The starting design is a nanobody (VHH) of 126 residues, and its target is (S)-2-haloacid dehalogenase from Sphingomonadales, an enzyme that strips halogens from small organic acids. Nothing here has been tested at the bench: structures, contacts and binding effects are all computed, not measured. Residues are numbered sequentially along each chain shown, so antibody numbering schemes don't apply.

Target sequence: MARPVLVFDVNETLLDIRTLEPLFARWFDDAGAMRRWFAQMVLYSQSLTLAGRYLPFGSIASDVLGMLAAIEDRALPQGAASDLKAASTQLPAHGDVEEGLASLLEQGFRLVTLTNSDSDTQAEQLSNAGIARFFEAQFSVDSVEQFKPATATYRHVATSLQVDISRLAMIACHSWDLLGAAAAGMQPVFIRREGNSQPGFASAGVREVDRIGELAALDW
Starting design: QVQLQESGGGLVQAGGSLRLSCAASGNTSSIIRMGWYRQAPGKERELVASIFSDGNTYYADSVKGRFTISRDNAKNTVYLQMNSLKPEDTAVYYCAALTRTPLDSPFILQRPEFYWGQGTQVTVSS

Predicted complex (target, then binder):
């Protein structure tokens, strides 16, 4: 069987979002607020899509930060939203990513991304993390103005690459992304990143890895 | 096109050292990673060490602390210093380069290409 094209989720899957925790520890006196904020971003991105609307992910990030602060009776310092945006573009790659991606290329895999972040933000993130050079294409939901797990996002990748969607594999540490990818006809693969696990209803038939380089060893 | 020339292999007693060299020529500005692989008879080829254009290095667990990869950018040459050699290190060692080339296809960014040297034998006697 020919190897699939590997489609990577970016935030948390490739890039370590835990480097945002110190900002939330300052703003909320609780580093765990970062996880609450990220969960609300995902919730509202999906809600906007279901309601037939679209806003850039970065705009949702800023609005949800303000919403969370109001809920928790916190006064954000002046410039908090711009500090969050700046930190979000400077996320480092996880330690396994650079060599893992190079190894996959050497073994004949094609590599692309699909992110909820807009195209400009993704390009900056991947460049700043030093990993843009491994991807033959960078896909964003902004091209279809619907957030993952909407089917249109995954179909956009298949159409743009001119390959059958069953020849794509979605690599993510988020089960909600993998559910959408599998429903669209991609092969789902879960990569473990701290703070994430699969719920029982989503894990059947989903391959799991701990590191990017292990993808080469899967039975494709 | 990139050409790779290995040197420095040979026979050495267990506990000894060797230094491998890999000189790159051709379109060397396209190289984003150079690495050393090894293949023992009947075994799969395995990555030993790699060095990226930004200077980051990576090592297989089996060689950490014993092998050191380095690069001389002026000479486009990568070195593998192999210390405390064991009989299990006996293999043909290959230099490899990963390059990045602009695509002329419906894919929009770049095509990776891989170049291999012809290999150099390292034999560690007990």
């Amino acid at each position: 069987m020919a190897r699939p094209v590997l489609v990577f989720d970016v935030n948390e899957t490739l890039l370590d979002i835990r480097t945002l925790e110190p900002l939330f520890a300052r703003w909320f006196d609780d580093a765990g607020a970062m996880r609450r904020w990220f969960a609300q971003m995902v919730l509202y991105s999906q809600s906007l899509t279901l309601a037939g609307r679209y806003l850039p992910f970065g705009s949702i990030a800023s609005d949800v930060l303000g919403m969370l602060a109001a809920i928790e009776d916190r006064a954000l310092p002046q410039g908090a939203a711009s500090d969050l945006k700046a930190a979000s573009t400077q996320l480092p790659a996880h330690g396994d990513v650079e060599e893992g991606l190079a190894s996959l290329l050497e073994q004949g895999f094609r590599l692309v991304t699909l992110t909820n972040s807009d195209s400009d933000t993704q390009a900056e993130q991947l460049s700043n993390a030093g990993i843009a050079r491994f991807f033959e294409a960078q896909f964003s939901v902004d091209s279809v103005e619907q957030f993952k797990p909407a089917t249109a996002t995954y179909r956009h990748v298949a159409t743009s690459l001119q390959v059958d969607i069953s020849r794509l594999a979605m690599i993510a540490c988020h089960s909600w992304d993998l559910l959408g990818a599998a429903a669209a006809g991609m092969q789902p693969v879960f990569i473990r990143r701290e703070g994430n696990s699969q719920p029982g209803f989503a894990s059947a038939g989903v391959r799991e890895v701990d590191r990017i380089g292990e993808l080469a060893a899967l039975d494709w | 096109q990139v050409q790779l020339q290995e040197s420095g292999g040979g026979l050495v007693q267990a506990g000894g050292s060797l230094r491998l060299s890999c000189a790159a020529s051709g379109n060397t500005s396209s190289i984003i990673r150079m690495g050393w692989y090894r293949q023992a008879p009947g075994k799969e080829r395995e990555l030993v060490a790699s060095i990226f254009s930004d200077g980051n290095t990576y090592y297989a667990d089996s060689v950490k602390g014993r092998f050191t990869i380095s690069r001389d950018n002026a000479k486009n040459t990568v070195y593998l210093q192999m210390n405390s050699l064991k009989p299990e290190d006996t293999a043909v060692y290959y230099c490899a380069a990963l390059t990045r080339t602009p695509l002329d296809s419906p894919f929009i960014l770049q095509r990776p290409e891989f170049y291999w040297g012809q290999g150099t034998q390292v034999t560690v006697s007990s």

The starting design sits across a target helix that displays Glu98, Glu99, Ala102, Leu105 and Glu106, and against the nearby stretch from Ala129 to Gln138. The helix offers negative charge at one end and a greasy patch further along. In the model, the binder's Arg33 (CDR1) forms salt bridges with the target's Glu99 and Glu106, while Ser50, Asn56 and Tyr58 (CDR2) hydrogen-bond to Glu98 or Glu99. The binder's CDR3 covers the greasy patch with Leu98 and runs along the 129 to 138 stretch with Leu109 and Gln110. This design is the first parent sequence.

The first mutant is p.Phe52Leu + p.Leu109Tyr. In the parent sequence, Phe52 (CDR2) lies against the target's Glu98, Glu99, Ala102 and Phe134, and Leu109 (CDR3) pairs backbone to backbone with the target's Glu136. Judged against the parent sequence, the double mutant's hold on the target is predicted to be far looser, and the parent sequence stays. The model settles on no reliable placement, so there are no new contacts to read. Leucine lacks the flat ring that phenylalanine lays over this surface, which may contribute, but the two mutations can't be separated.

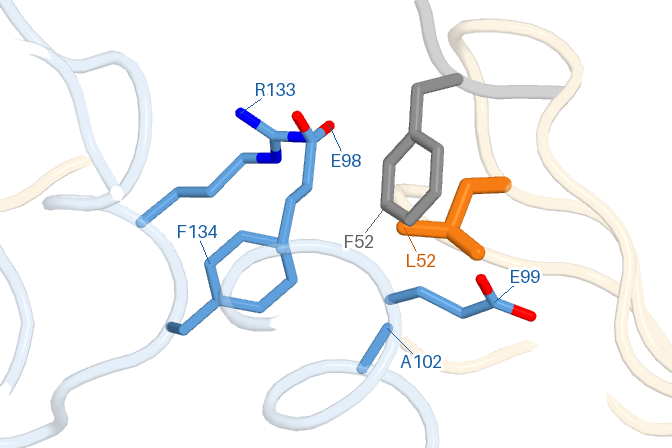
Close-up of p.Phe52Leu, old side chain gray and new one orange, with the target's Glu98, Glu99, Ala102, Arg133 and Phe134 in blue. In every panel, a dashed line is a polar contact in that particular model; some don't hold up in repeat predictions, and the text doesn't count them.

Next comes p.Thr28Ile + p.Phe107Ser. Thr28 (CDR1) has no steady contact with the target, and Phe107 (CDR3) only grazes the target's Glu136. The predicted outcome of this pair for engagement of the target is a large loss, so the parent sequence is unchanged. Again the binder isn't placed with confidence. The slight contacts of the old residues don't explain so large an effect, and neither mutation can be singled out.

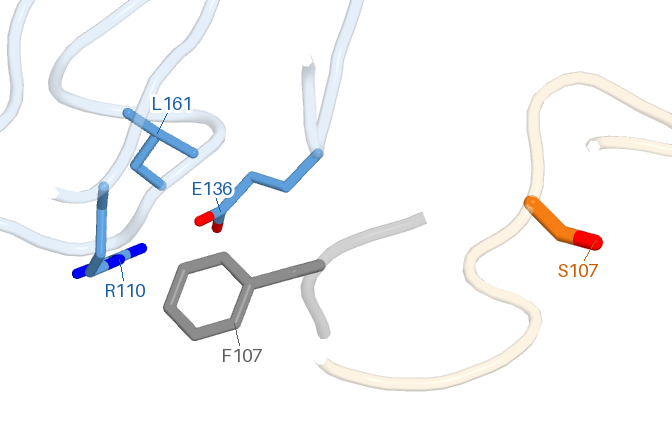
Close-up of p.Phe107Ser, laid onto the pose of the parent sequence, with the target's Arg110, Glu136 and Leu161.

The p.Asp54Asn + p.Leu98Val mutant changes CDR2 and CDR3 together. Asp54 sits near the target's Glu98, which carries the same negative charge; Leu98 fills the greasy patch formed by the target's Ala102, Leu105 and Phe134. Should both mutations be adopted, the target is expected to be held much more weakly, and neither is kept. No trustworthy pose emerges. Valine is shorter than leucine and may fill the patch less well, though the share of each mutation is unknown.

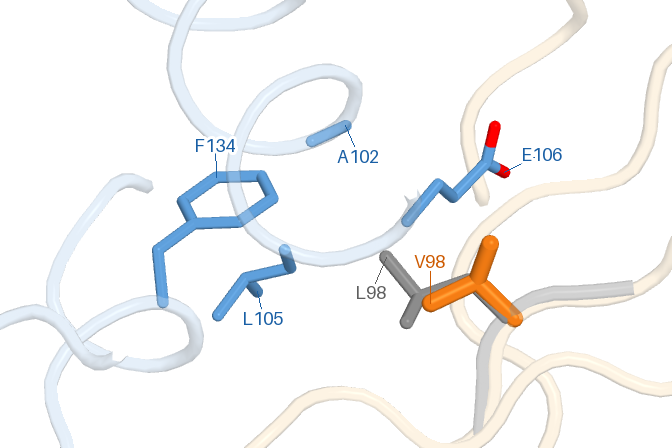
Close-up of p.Leu98Val, laid onto the pose of the parent sequence, with the target's Ala102, Leu105, Glu106 and Phe134.

The p.Ile108Met mutant is a single change in CDR3, where Ile108 lightly brushes the target's Glu136 and Ala137. Methionine is also greasy, but longer and more flexible. Judged against the parent sequence, this mutant's hold on the target is predicted to be looser, and isoleucine stays. The model gives no dependable position for Met108, so the contacts offer no explanation.

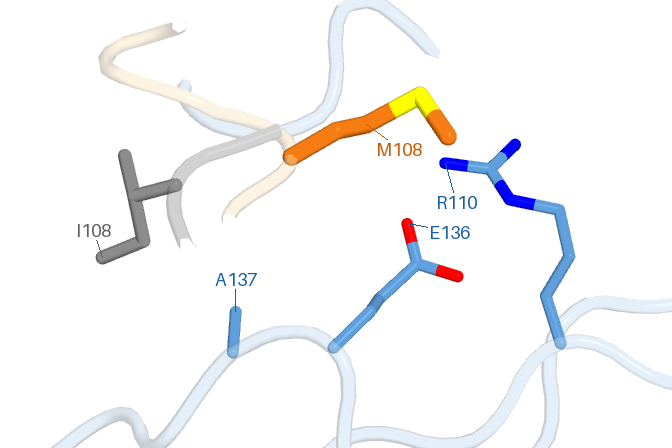
Close-up of p.Ile108Met, with the target's Arg110, Glu136 and Ala137.

In p.Ile32Met + p.Phe52His, both old residues are greasy. Ile32 (CDR1) rests on the target's Arg133 and Phe134, and Phe52 covers the target's Glu98, Glu99, Ala102 and Phe134. Histidine keeps a ring, but a smaller and more polar one. The predicted outcome of the pair for engagement of the target is a large loss, and the parent sequence remains as it was. The pose is too uncertain to read. Trading phenylalanine for a polar ring may weaken the greasy contact with Phe134, but the change at Ile32 could matter as much.

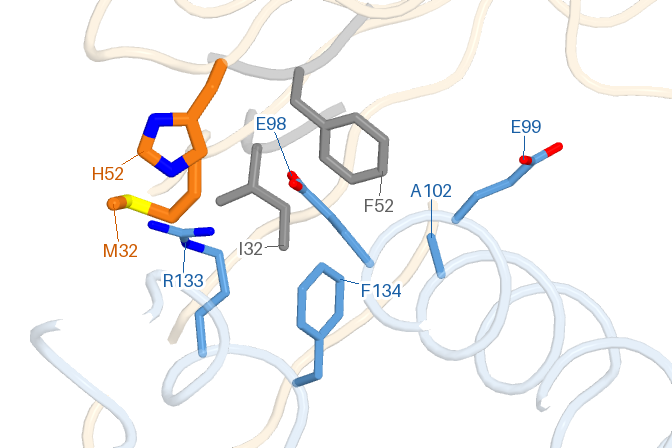
Close-up of p.Ile32Met + p.Phe52His, with the target's Glu98, Glu99, Ala102, Arg133 and Phe134.

The p.Met34Glu mutant puts a negative charge at the end of CDR1, where Met34 has no steady contact with the target. Should it be adopted, the target is expected to be held more tightly, so p.Met34Glu joins the parent sequence. Glu34 has no steady contact with the target either. Any benefit must be indirect, and the contacts don't show how it arises.

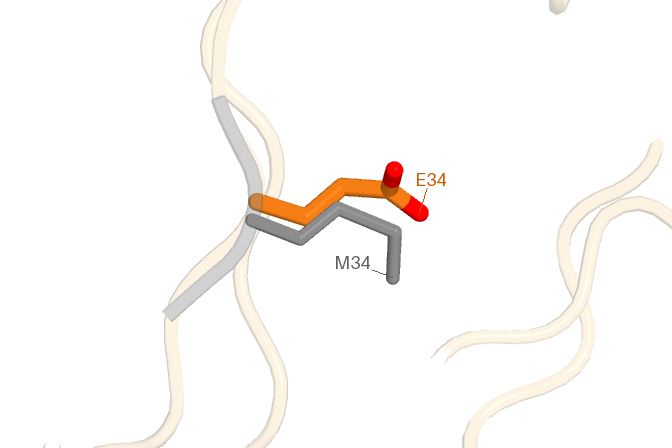
Close-up of p.Met34Glu, where no target residue is close enough to be drawn.

The next mutant, p.Asp54Thr + p.Ile108Met, revisits two positions. In the current parent sequence, Asp54 lies near the like-charged Glu98 of the target but also forms a salt bridge with the target's Arg133, while Ile108 rests on the target's Glu136. Judged against the parent sequence, the double mutant's hold on the target is predicted to be firmer, and both mutations are carried forward. Thr54 now hydrogen-bonds to Glu98 and touches the target's Gly130, whereas Met108 only skims Glu136. A plausible reason is that a neutral, polar threonine exchanges repulsion from Glu98 for a hydrogen bond, at the price of the salt bridge. The pair was tried together, however, so the gain can't be assigned to either one.

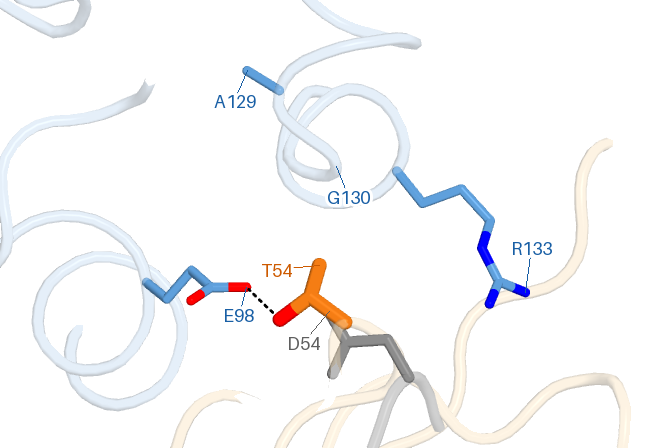
Close-up of p.Asp54Thr, with the target's Glu98, Ala129, Gly130 and Arg133.

The p.Pro112Asn mutant alters the later part of CDR3, where Pro112 packs against the target's Leu105. Asparagine brings a polar amide to that greasy neighbor. The predicted outcome of p.Pro112Asn for engagement of the target is a large loss, and proline is retained. The model finds no firm placement for the mutant. The likely reason is the mismatch between a polar side chain and Leu105.

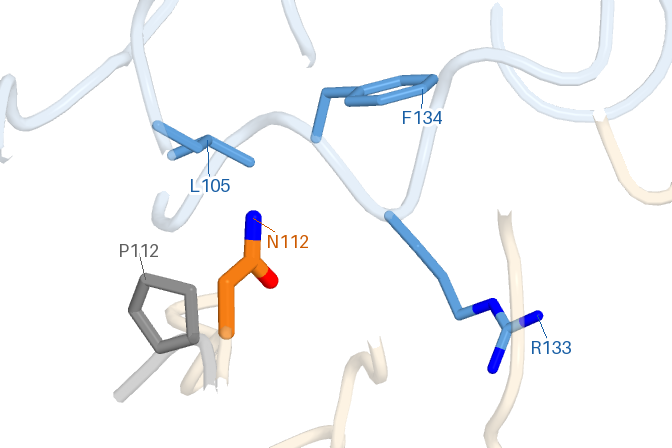
Close-up of p.Pro112Asn, laid onto the pose of the parent sequence, with the target's Leu105, Arg133 and Phe134.

In the p.Tyr58Glu mutant, a large aromatic residue of CDR2 that lies against the target's Glu99 becomes a negatively charged one. Should the mutation be adopted, the target is expected to be held much more weakly, and Tyr58 stays. No confident arrangement is left to inspect, but repulsion between Glu58 and the target's acidic Glu99 is a simple and probable cause.

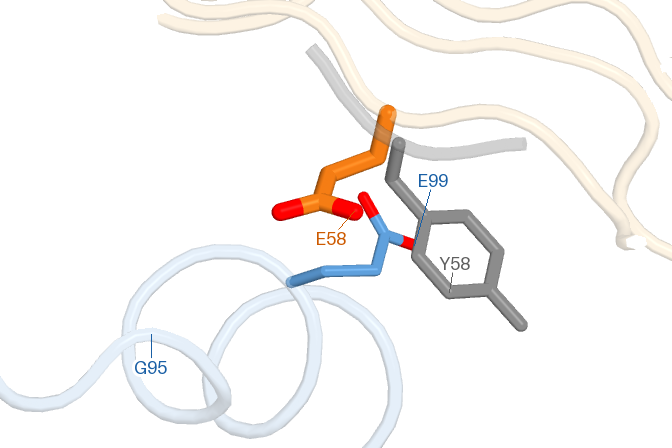
Close-up of p.Tyr58Glu, with the target's Gly95 and Glu99.

The p.Ile31Glu mutant places a negative charge in CDR1. Ile31 meets the target through its backbone, which hydrogen-bonds to the target's Arg133. Judged against the parent sequence, the mutant's hold on the target is predicted to be far looser, and isoleucine is kept. The whole pose shifts: Glu31 has no steady contact, and the binder's Arg100 loses its hydrogen bonds to Arg133 and to the backbone of Phe134. Opposite charges might have drawn Glu31 to Arg133, but no such contact appears, and the cause of the shift isn't clear.

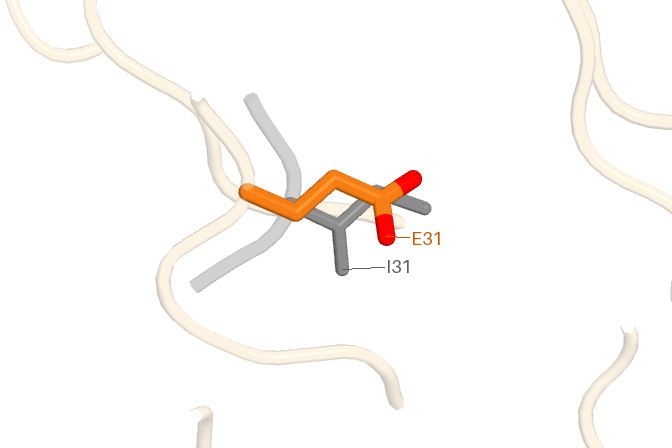
Close-up of p.Ile31Glu, where no target residue is close enough to be drawn.

The p.Thr54Arg mutant returns to CDR2, replacing the threonine that hydrogen-bonds to the target's Glu98 and touches Gly130 with a long, positively charged side chain. The predicted outcome of p.Thr54Arg for engagement of the target is a large loss, so threonine stays in the parent sequence. Arg54 does not pair with Glu98; its side chain hydrogen-bonds to the backbone of the target's Ala129 instead, and the backbone bond from Ile31 to Arg133 disappears. The long side chain probably overshoots the spot that threonine fills.

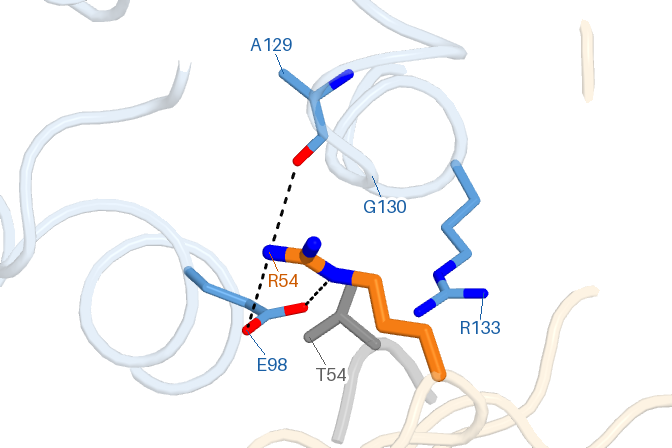
Close-up of p.Thr54Arg, with the target's Glu98, Ala129, Gly130 and Arg133.

The p.Arg100Pro mutant takes a positive charge out of CDR3. The backbone of Arg100 hydrogen-bonds to the target's Arg133, and its side chain hydrogen-bonds to the backbone of Phe134. Should p.Arg100Pro be adopted, the target is expected to be held more tightly, and the mutation enters the parent sequence. Both of those bonds are lost, but Pro100 packs against Arg133, and the binder's Leu98 gains contact with the target's Leu105 and Phe134. The backbone bond to Arg133 now comes from Ser30 rather than Ile31. Removing a positive charge that faces the positive Arg133 may be part of the reason.

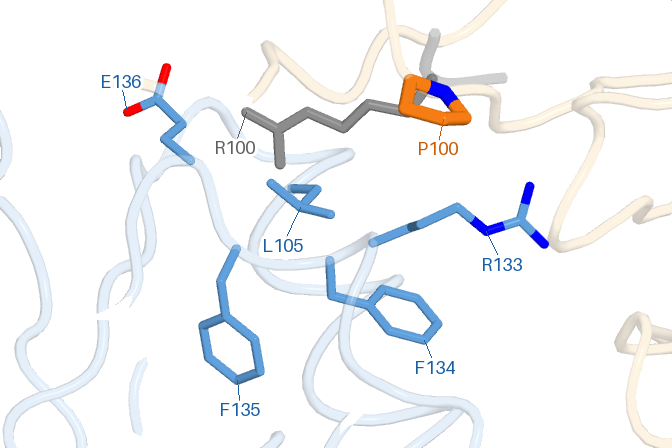
Close-up of p.Arg100Pro, with the target's Leu105, Arg133, Phe134, Phe135 and Glu136.

In the p.Gln110Phe mutant, a polar CDR3 residue becomes a greasy aromatic one. The side chain of Gln110 hydrogen-bonds to the backbone of the target's Phe135. Judged against the parent sequence, the mutant's hold on the target is predicted to be looser, and glutamine remains. Phe110 packs on the target's Arg133 and pairs through its backbone with Glu136, while the binder's Leu109 lets go of the target's Ala137. The new contacts seem not to make up for the lost one: phenylalanine has no polar group with which to replace glutamine's side-chain bond.

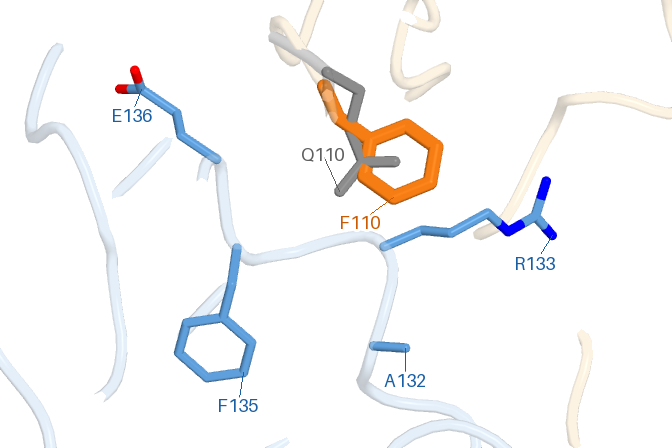
Close-up of p.Gln110Phe, with the target's Ala132, Arg133, Phe135 and Glu136.

The p.Thr54Lys + p.Met108Val mutant touches CDR2 and CDR3. Thr54 hydrogen-bonds to the target's Glu98, and Met108 packs on the target's Glu136 and Leu161. The predicted outcome of this pair for engagement of the target is a loss, and neither mutation is kept. Lys54 only grazes the target around Ser127 to Gly130, and the shorter Val108 keeps Glu136 but not Leu161. Gln110 and Trp116 gain contacts, while Leu109 slips off Ala137 and Gln138. Losing the bond to Glu98 and the reach to Leu161 may both count, in unknown proportion.

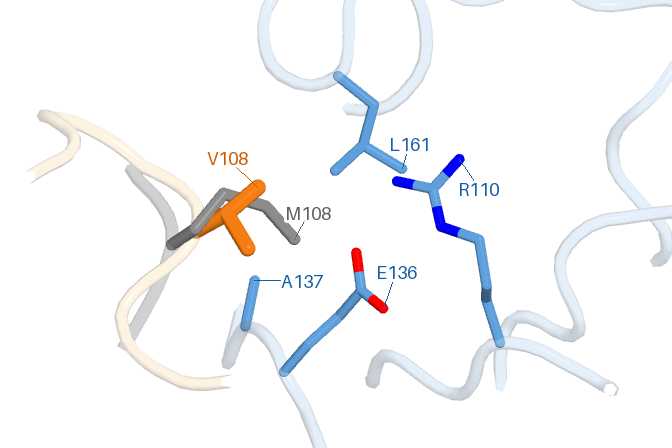
Close-up of p.Met108Val, with the target's Arg110, Glu136, Ala137 and Leu161.

The best design overall is therefore the parent sequence as it stands after p.Arg100Pro. It carries p.Met34Glu, p.Asp54Thr, p.Arg100Pro and p.Ile108Met, its modelled pose is confident, and it is predicted to bind far better than the starting design.

Final design: QVQLQESGGGLVQAGGSLRLSCAASGNTSSIIREGWYRQAPGKERELVASIFSTGNTYYADSVKGRFTISRDNAKNTVYLQMNSLKPEDTAVYYCAALTPTPLDSPFMLQRPEFYWGQGTQVTVSS

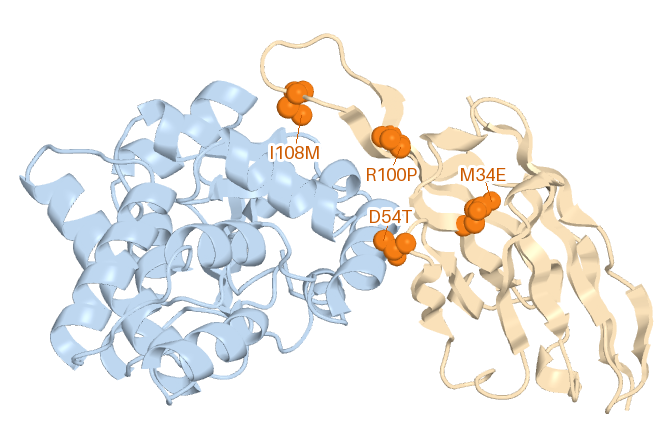
The whole final complex, target pale blue and binder pale orange, with the side chains that differ from the starting design as orange spheres.

The predictions favor a binder that answers three features of this target. The first is the acidic end of the helix, Glu98 and Glu99. In the final model it is met by Arg33 with a salt bridge, by Ser50, Thr54 and Asn56 with hydrogen bonds, and by Tyr58 with its ring. Negative charge is best kept away from here, as p.Tyr58Glu suggests. Position 54 seems to want a short, neutral, polar side chain: arginine does far worse there, and lysine fares poorly too, though only alongside another mutation.

The second is the greasy patch of Ala102, Leu105 and Phe134, covered by Phe52, Leu98 and Pro112. Pro112 should not become a polar asparagine. Keeping Phe52 and Leu98 looks prudent, but their replacements were tried only in pairs.

The third is the stretch around Arg133 to Gln138. Pro100 is favored over arginine opposite Arg133, Gln110 over phenylalanine for its side-chain bond to the target's backbone, and glutamate is best avoided at position 31. Leu109 adds a backbone pairing with Glu136. Position 108 stays open: methionine looks worse alone in the starting design, yet belongs to a favorable pair later. The benefit of Glu34, which touches nothing on the target, is a prediction still without an explanation.